Biochemist: Which surface does the binder cover on this target, a virion structural protein from Iapetusvirus, or possibly one domain of it? The binder is a 93-residue minibinder.

Target: MSTRKELDQLYSNVRSAVAERGWVPIEVRDPKNGANNFIYTVGLTTLKLPEVVLTGASALSQSSRYLKDFIDALVNGAPFELDVPFTFKVVDSRSDNHNRSSLRRCMLRTLTPESIKEKAYFAVNQKVCLPTHGLVQLILADDQNRLPTEKGYNATLVQPLI

Starting binder: SYEAALSYYIKFAAQAIQAAMSDGSMVINNPKETIRLLKWIEKGVDLLEELDEAEEENAENPSEELEERIEELREQLDEVIEELQKIEEEINQ

Computed backbone of the complex, before any changes:
């Protein structure tokens, strides 16, 4: 097997999952500093949607569920507006009562080419499913309903802006 | 050989990219090092293809120009392998 073909097979699992499921999340873990963790999507561009990234220390704990619920809503035709805060219904999976949910303020923040250049963000997309419908960051509000872009955001809830 | 070295690092990189089991998520560990690794591997694979082509052409129509090109490509591949070794050491620390 040529090294070219061997390299191409490295991404074959992601290609298969996108073909089967429409999109997949990629979790990126920094074992030395959880604040550098993030999760992003591959395959949403095939549904004419932007690819989405969520960052920060909590990104791989509760926030991966928020991302997946949000993406499911988008895939099912929920309207969205870029760079405008909105509220989204979030189900609390730790509750004994499955009807527990809360509205959480968030925003789809558009990304510039400079913001993703030379970073790991969406690295798999360049190899597997080239994004043609934009790239955005989902940012989430803190307990006082403040976004990371707003004054007074709780800095202990680390959510790096791309 | 360059082919064997690059094949080794492709397999090493594949271990850094694993599927998460519970929800079909995929995981990238050591992201800075893994992305650097992939970039250098791609450069190496490109150079190896150029080297193989130049060696085949030189075997059919020998020339000093092709011999110089081959030596340049080997030098660049040596650099790629050195960088891959450095990245592997960083990941294994």
């Amino acid at each position: 097997m040529s090294t070219r073909k061997e390299l191409d097979q490295l991404y074959s699992n992601v290609r298969s999952a996108v073909a089967e499921r429409g999109w997949v999340p990629i979790e990126v873990r920094d074992p030395k500093n959880g604040a550098n963790n993030f999760i992003y999507t591959v395959g949403l561009t095939t549904l004419k949607l932007p690819e989405v990234v969520l960052t920060g220390a909590s990104a791989l704990s509760q926030s991966s569920r928020y991302l997946k619920d949000f993406i499911d809503a988008l895939v099912n035709g929920a309207p969205f507006e870029l760079d405008v805060p909105f509220t989204f219904k979030v189900v609390d999976s730790r509750s004994d009562n499955h009807n527990r949910s809360s509205l959480r303020r968030c925003m789809l923040r558009t990304l510039t080419p400079e913001s993703i250049k030379e970073k790991a963000y969406f690295a798999v997309n360049q190899k597997v499913c080239l994004p043609t419908h934009g790239l955005v960051q989902l940012i989430l509000a803190d307990d006082q309903n403040r976004l990371p872009t707003e004054k007074g955001y709780n800095a202990t809830l680390v959510q790096p802006l791309i | 050989s360059y082919e064997a070295a690059l094949s080794y690092y492709i397999k090493f990189a594949a271990q850094a990219i694993q599927a998460a089991m519970s929800d079909g998520s995929m995981v990238i560990n050591n992201p800075k090092e893994t992305i650097r690794l992939l970039k250098w591997i791609e450069k190496g694979v490109d150079l190896l293809e150029e080297l193989d082509e130049a060696e085949e052409e030189n075997a059919e129509n020998p020339s000093e120009e092709l011999e110089e090109r081959i030596e340049e490509l080997r030098e660049q591949l040596d650099e790629v392998i050195e960088e891959l070794q450095k990245i592997e050491e960083e990941i294994n620390q």

Structural biologist: It covers a helix near the target's N-terminus, including T3, R4 and L7, and an exposed strand edge from P25 to R29. The binder's first two helices meet that helix, while its second strand pairs with the edge. All structures and binding outcomes here are computed predictions, not measurements.

Biochemist: What does E3->D do to the binder?

Structural biologist: Predicted affinity is higher, and this mutant becomes the incumbent. In the first helix, glutamate rests against the target's T3, whereas the shorter aspartate only grazes it. That doesn't explain the gain.

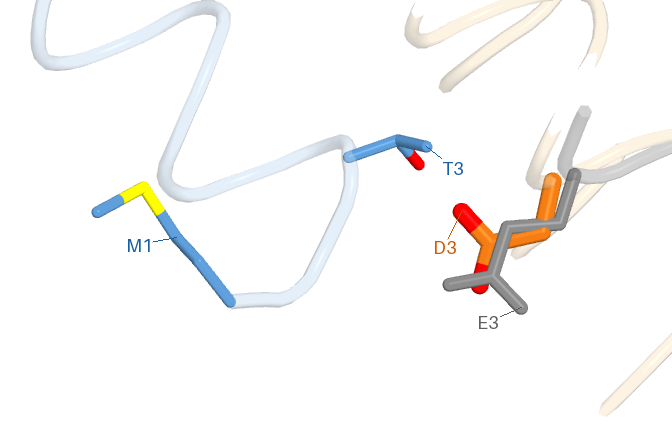
E3->D near target M1 and T3, with the old side chain gray, the new one orange and target residues blue. In every panel, a dashed line is a polar contact in that particular model; the discussion ignores those that don't recur across predictions.

Biochemist: And I17->F + I41->F?

Structural biologist: Predicted affinity is far lower. In the incumbent, I17 on the first strand meets target F122, and I41 on the second helix meets target L7. The mutant has no reliable docked structure. The rings may crowd these hydrophobic sites, though either could be responsible.

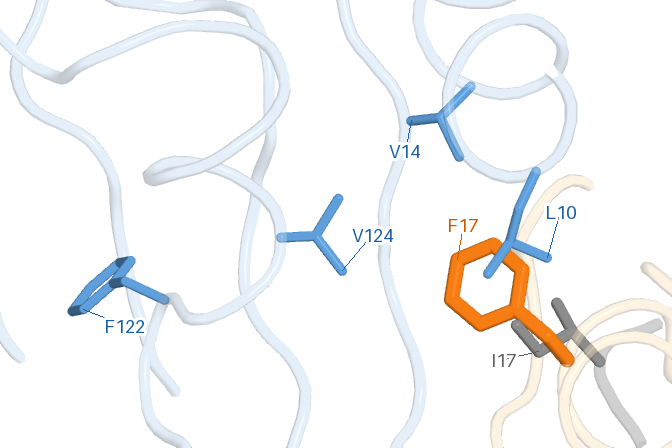
I17->F with target L10, V14, F122 and V124.

Biochemist: What about K11->T?

Structural biologist: It lowers predicted affinity. The first-helix lysine brushes target E6, while threonine makes no lasting contact. Losing a positive charge near that glutamate may be the cost, despite new packing elsewhere.

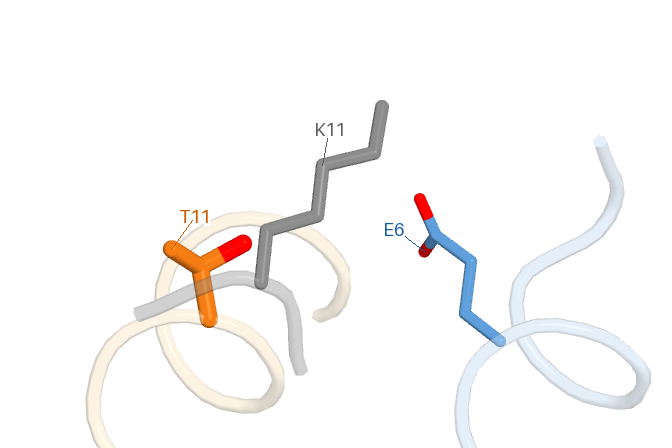
K11->T beside target E6.

Biochemist: How does V27->F + E42->A fare?

Structural biologist: This pair has lower predicted affinity. On the paired strand, phenylalanine touches target E27 and R29 just as valine does. On the second helix, E42 hydrogen-bonds to target Y11 and Y121, whereas alanine only skims target L7. The lost bonds are a plausible cause, but the edits aren't separated.

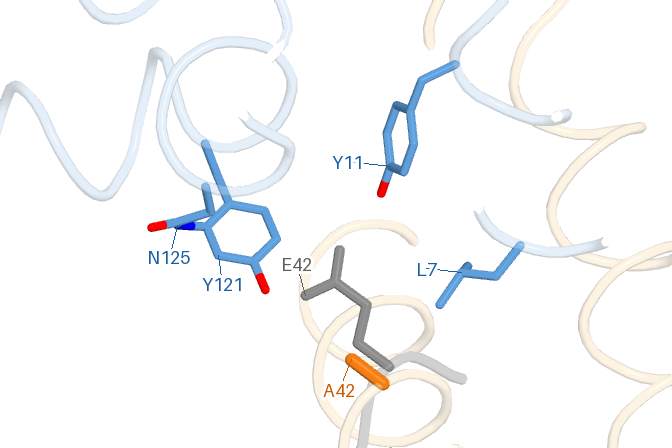
E42->A with target L7, Y11, Y121 and N125.

Biochemist: What happens with M26->I?

Structural biologist: Predicted affinity is about the same, so the incumbent stays. Both side chains lie against target V14 and I26, and the backbone bonds to target P25 and E27 persist. Either hydrophobic residue seems to serve here.

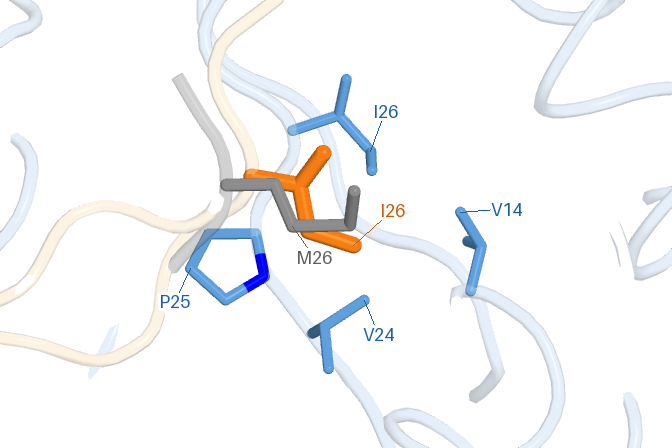
M26->I with target V14, V24, P25 and I26.

Biochemist: And D23->S + I28->Y + E42->Y?

Structural biologist: Together they give far lower predicted affinity, with no dependable pose. In the incumbent, loop residue D23 sits near target E27, strand residue I28 nestles against target I26 and V28, and E42 bonds to the target's tyrosines. The new rings may not fit, but I can't assign blame.

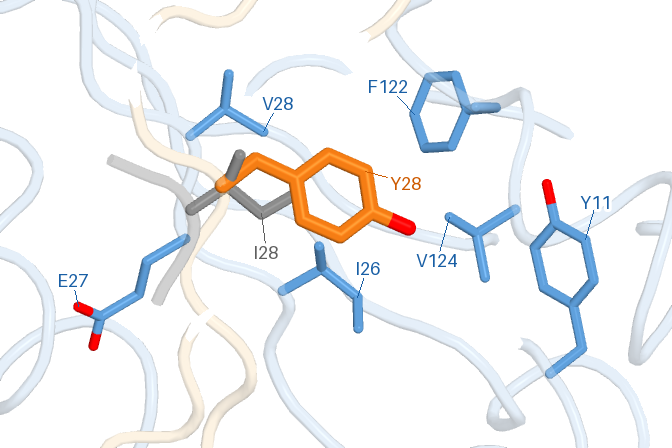
I28->Y with target Y11, I26, E27, V28, F122 and V124.

Biochemist: What about D23->S alone?

Structural biologist: Predicted affinity is lower, though less so than for the triple mutant. Serine removes a negative charge near target E27 and finds no stable partner. Easing that repulsion might be expected to help, so the contacts leave this unexplained.

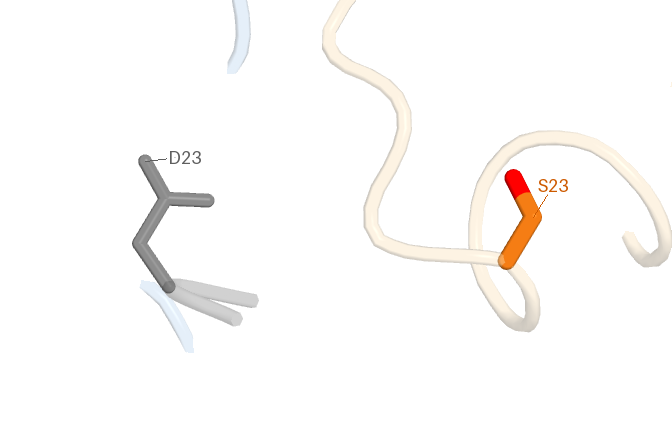
D23->S with the old binder laid onto the new pose and no target residue close enough to draw.

Biochemist: What comes of A14->P + M26->F?

Structural biologist: The result is lower predicted affinity. Proline presses on target L10, which alanine hardly reaches, and phenylalanine adds target N13, A17 and V24 to methionine's neighbors. Binder V27 loses target E27. Proline may strain the first helix, or the ring may be too bulky, so broader contact needn't mean a better fit.

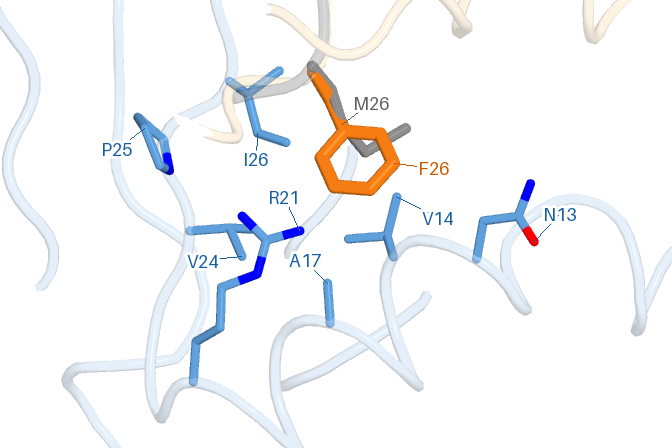
M26->F with target N13, V14, A17, R21, V24, P25 and I26.

Biochemist: And M26->K + E33->Q + K39->M?

Structural biologist: Predicted affinity comes out lower. The binder shifts, and position 26 loses both its packing and its backbone pairing, perhaps because a charge suits that hydrophobic patch poorly. On the second helix, methionine gives up K39's salt bridge to target E118 and its contact with target Y121. Position 33 has no steady partner either way.

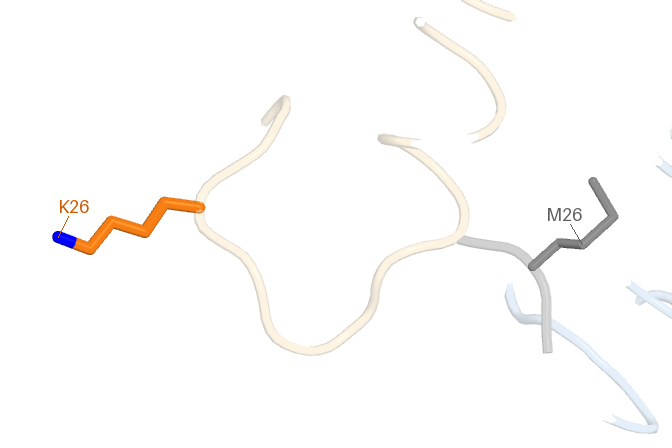
M26->K with the old binder laid onto the new pose and no target residue close enough to draw.

Biochemist: How about I17->V + L38->E + E49->R?

Structural biologist: They lower predicted affinity. Valine no longer reaches target F122. On the second helix, position 38 trades packing against target Y121 for a hydrogen bond to target Y11, which binder E42 loses. Arginine removes E49's salt bridge to target R4. Any of these could contribute.

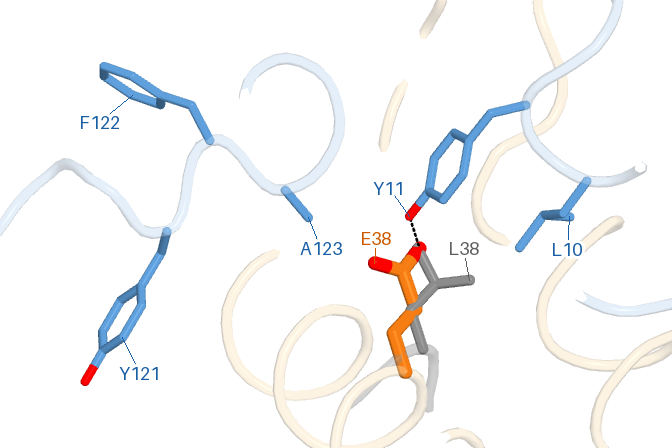
L38->E with target L10, Y11, Y121, F122 and A123.

Biochemist: What does I28->M + R74->Q give?

Structural biologist: Higher predicted affinity, and a new incumbent. Methionine keeps the backbone bonds to target E27 and R29, but its flexible side chain meets target F122 instead of target I26 and V28. Binder L38 also picks up target L10. Position 74, on the third helix, has no regular target contact, so repacking is the likelier cause, though unproven.

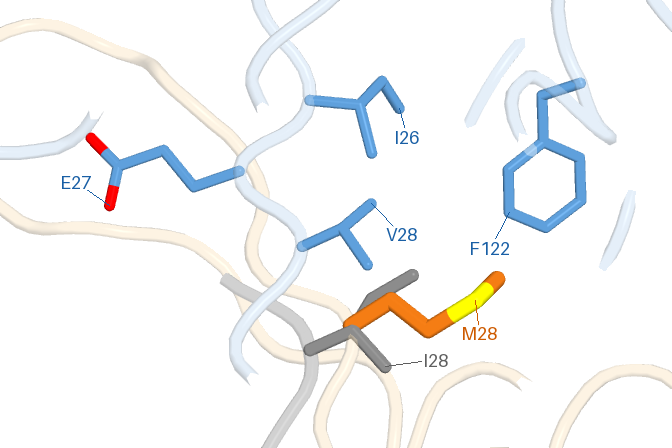
I28->M with target I26, E27, V28 and F122.

Biochemist: And I10->L + S22->N + M26->I?

Structural biologist: Predicted affinity is higher, and all three are carried forward. In the first helix, leucine keeps target E6 and L7 but releases target T3, which now hydrogen-bonds with binder D3. Isoleucine at 26 adds target V24, while loop position 22 stays unengaged. Binder L38, I41 and V45 lose some packing. Since M26->I was neutral earlier, its effect may depend on the other edits.

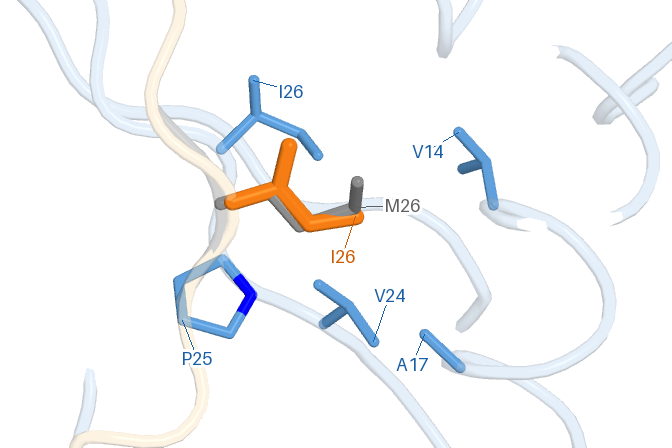
M26->I with target V14, A17, V24, P25 and I26.

Biochemist: What about L10->I + I26->M?

Structural biologist: Predicted affinity is far lower. Binder I10 touches target T3 again, D3's hydrogen bonds vanish, and M26 loses target V24 and I26. The returning second-helix packing doesn't compensate. Because N22 remains, it can't deliver the previous gain alone: binder L10, I26 or both matter.

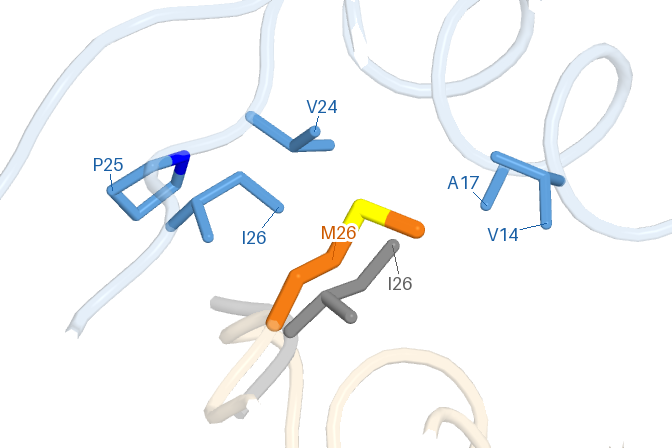
I26->M with target V14, A17, V24, P25 and I26.

Biochemist: How does K11->E + L38->V do?

Structural biologist: It has lower predicted affinity. Glutamate loses lysine's light contact with target E6 and could repel it, consistent with the threonine result. Valine still meets target Y121, as leucine does, but binder I26 slips off target V24. The edits' shares are unclear.

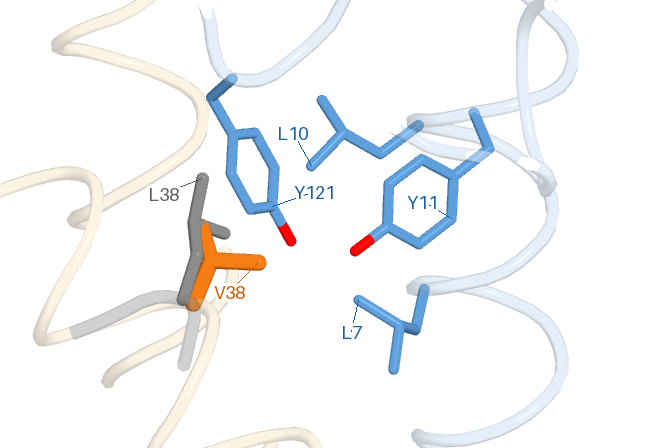
L38->V with target L7, L10, Y11 and Y121.

Biochemist: And A16->L + D46->S?

Structural biologist: Here predicted affinity is higher, making this the incumbent. On the second helix, serine replaces D46's salt bridge to target R4 with a hydrogen bond, and binder N30 gains contact with target P31. Position 16, on the first helix, has no persistent target contact. Perhaps R4 has enough acidic partners already, or leucine steadies the fold.

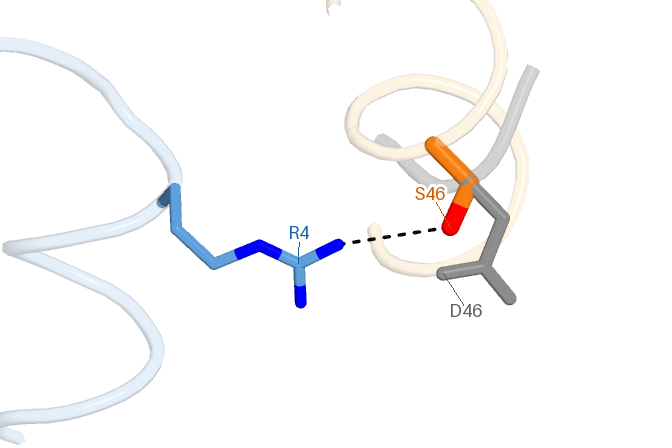
D46->S beside target R4.

Biochemist: What happens with A4->G + E42->D?

Structural biologist: Predicted affinity ends up far lower. By now E42 forms salt bridges with target R4 and K127. The shorter aspartate keeps K127 and contact with target L7 but misses R4, and binder K39 loses target E118. Position 4 has no steady partner, though glycine could loosen the first helix.

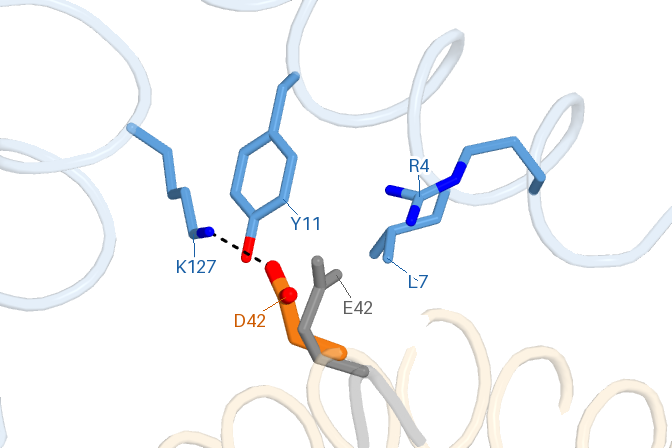
E42->D with target R4, L7, Y11 and K127.

Biochemist: And M21->A + P62->G?

Structural biologist: Predicted affinity is essentially unchanged, and the incumbent stays. Both positions are in loops and make no sustained target contact before or after, which may explain the tolerance.

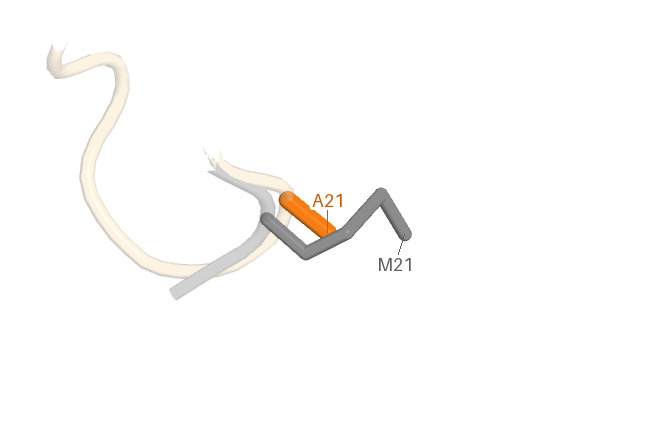
M21->A with no target residue close enough to draw.

Biochemist: Which design is best overall?

Structural biologist: The one carrying E3->D + I10->L + A16->L + S22->N + M26->I + I28->M + D46->S + R74->Q. Its predicted affinity is far higher than the starting binder's, and its interface is modelled with confidence.

Final binder: SYDAALSYYLKFAAQLIQAAMNDGSIVMNNPKETIRLLKWIEKGVSLLEELDEAEEENAENPSEELEERIEELQEQLDEVIEELQKIEEEINQ

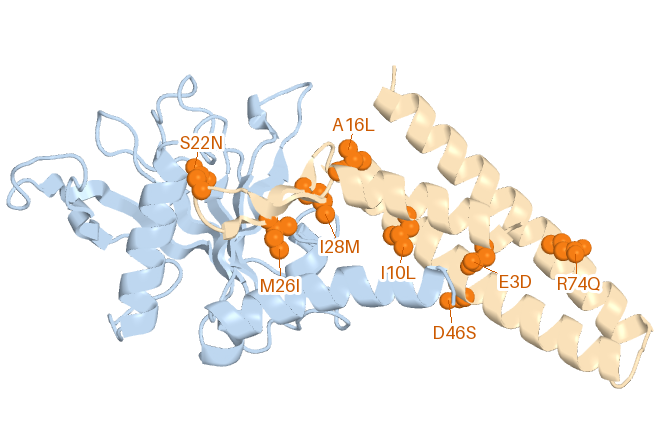
The final complex, with the target pale blue, the binder pale orange and side chains that differ from the start as orange spheres.

Biochemist: So what does this target want from a binder?

Structural biologist: The predictions favor a strand pairing with target P25 to R29, with hydrophobic side chains at binder positions 26 and 28, here isoleucine and methionine. Binder I17 and L38 cover target F122 and Y121. In the first helix, they favor D3 bonding to target T3, leucine at 10 against target L7, and lysine at 11 near target E6.

They also favor long charged side chains on the second helix: binder K39 for target E118, E42 for target R4 and K127, and E49 for R4, with serine sufficing at 46. Keep binder D23, which ends up bridging to target K68. The mutants to avoid put aromatics at 17, 26, 28 or 41, a charge at 26 or 38, a shorter residue at 42, or proline or glycine in the first helix, although those warnings all come from combined edits.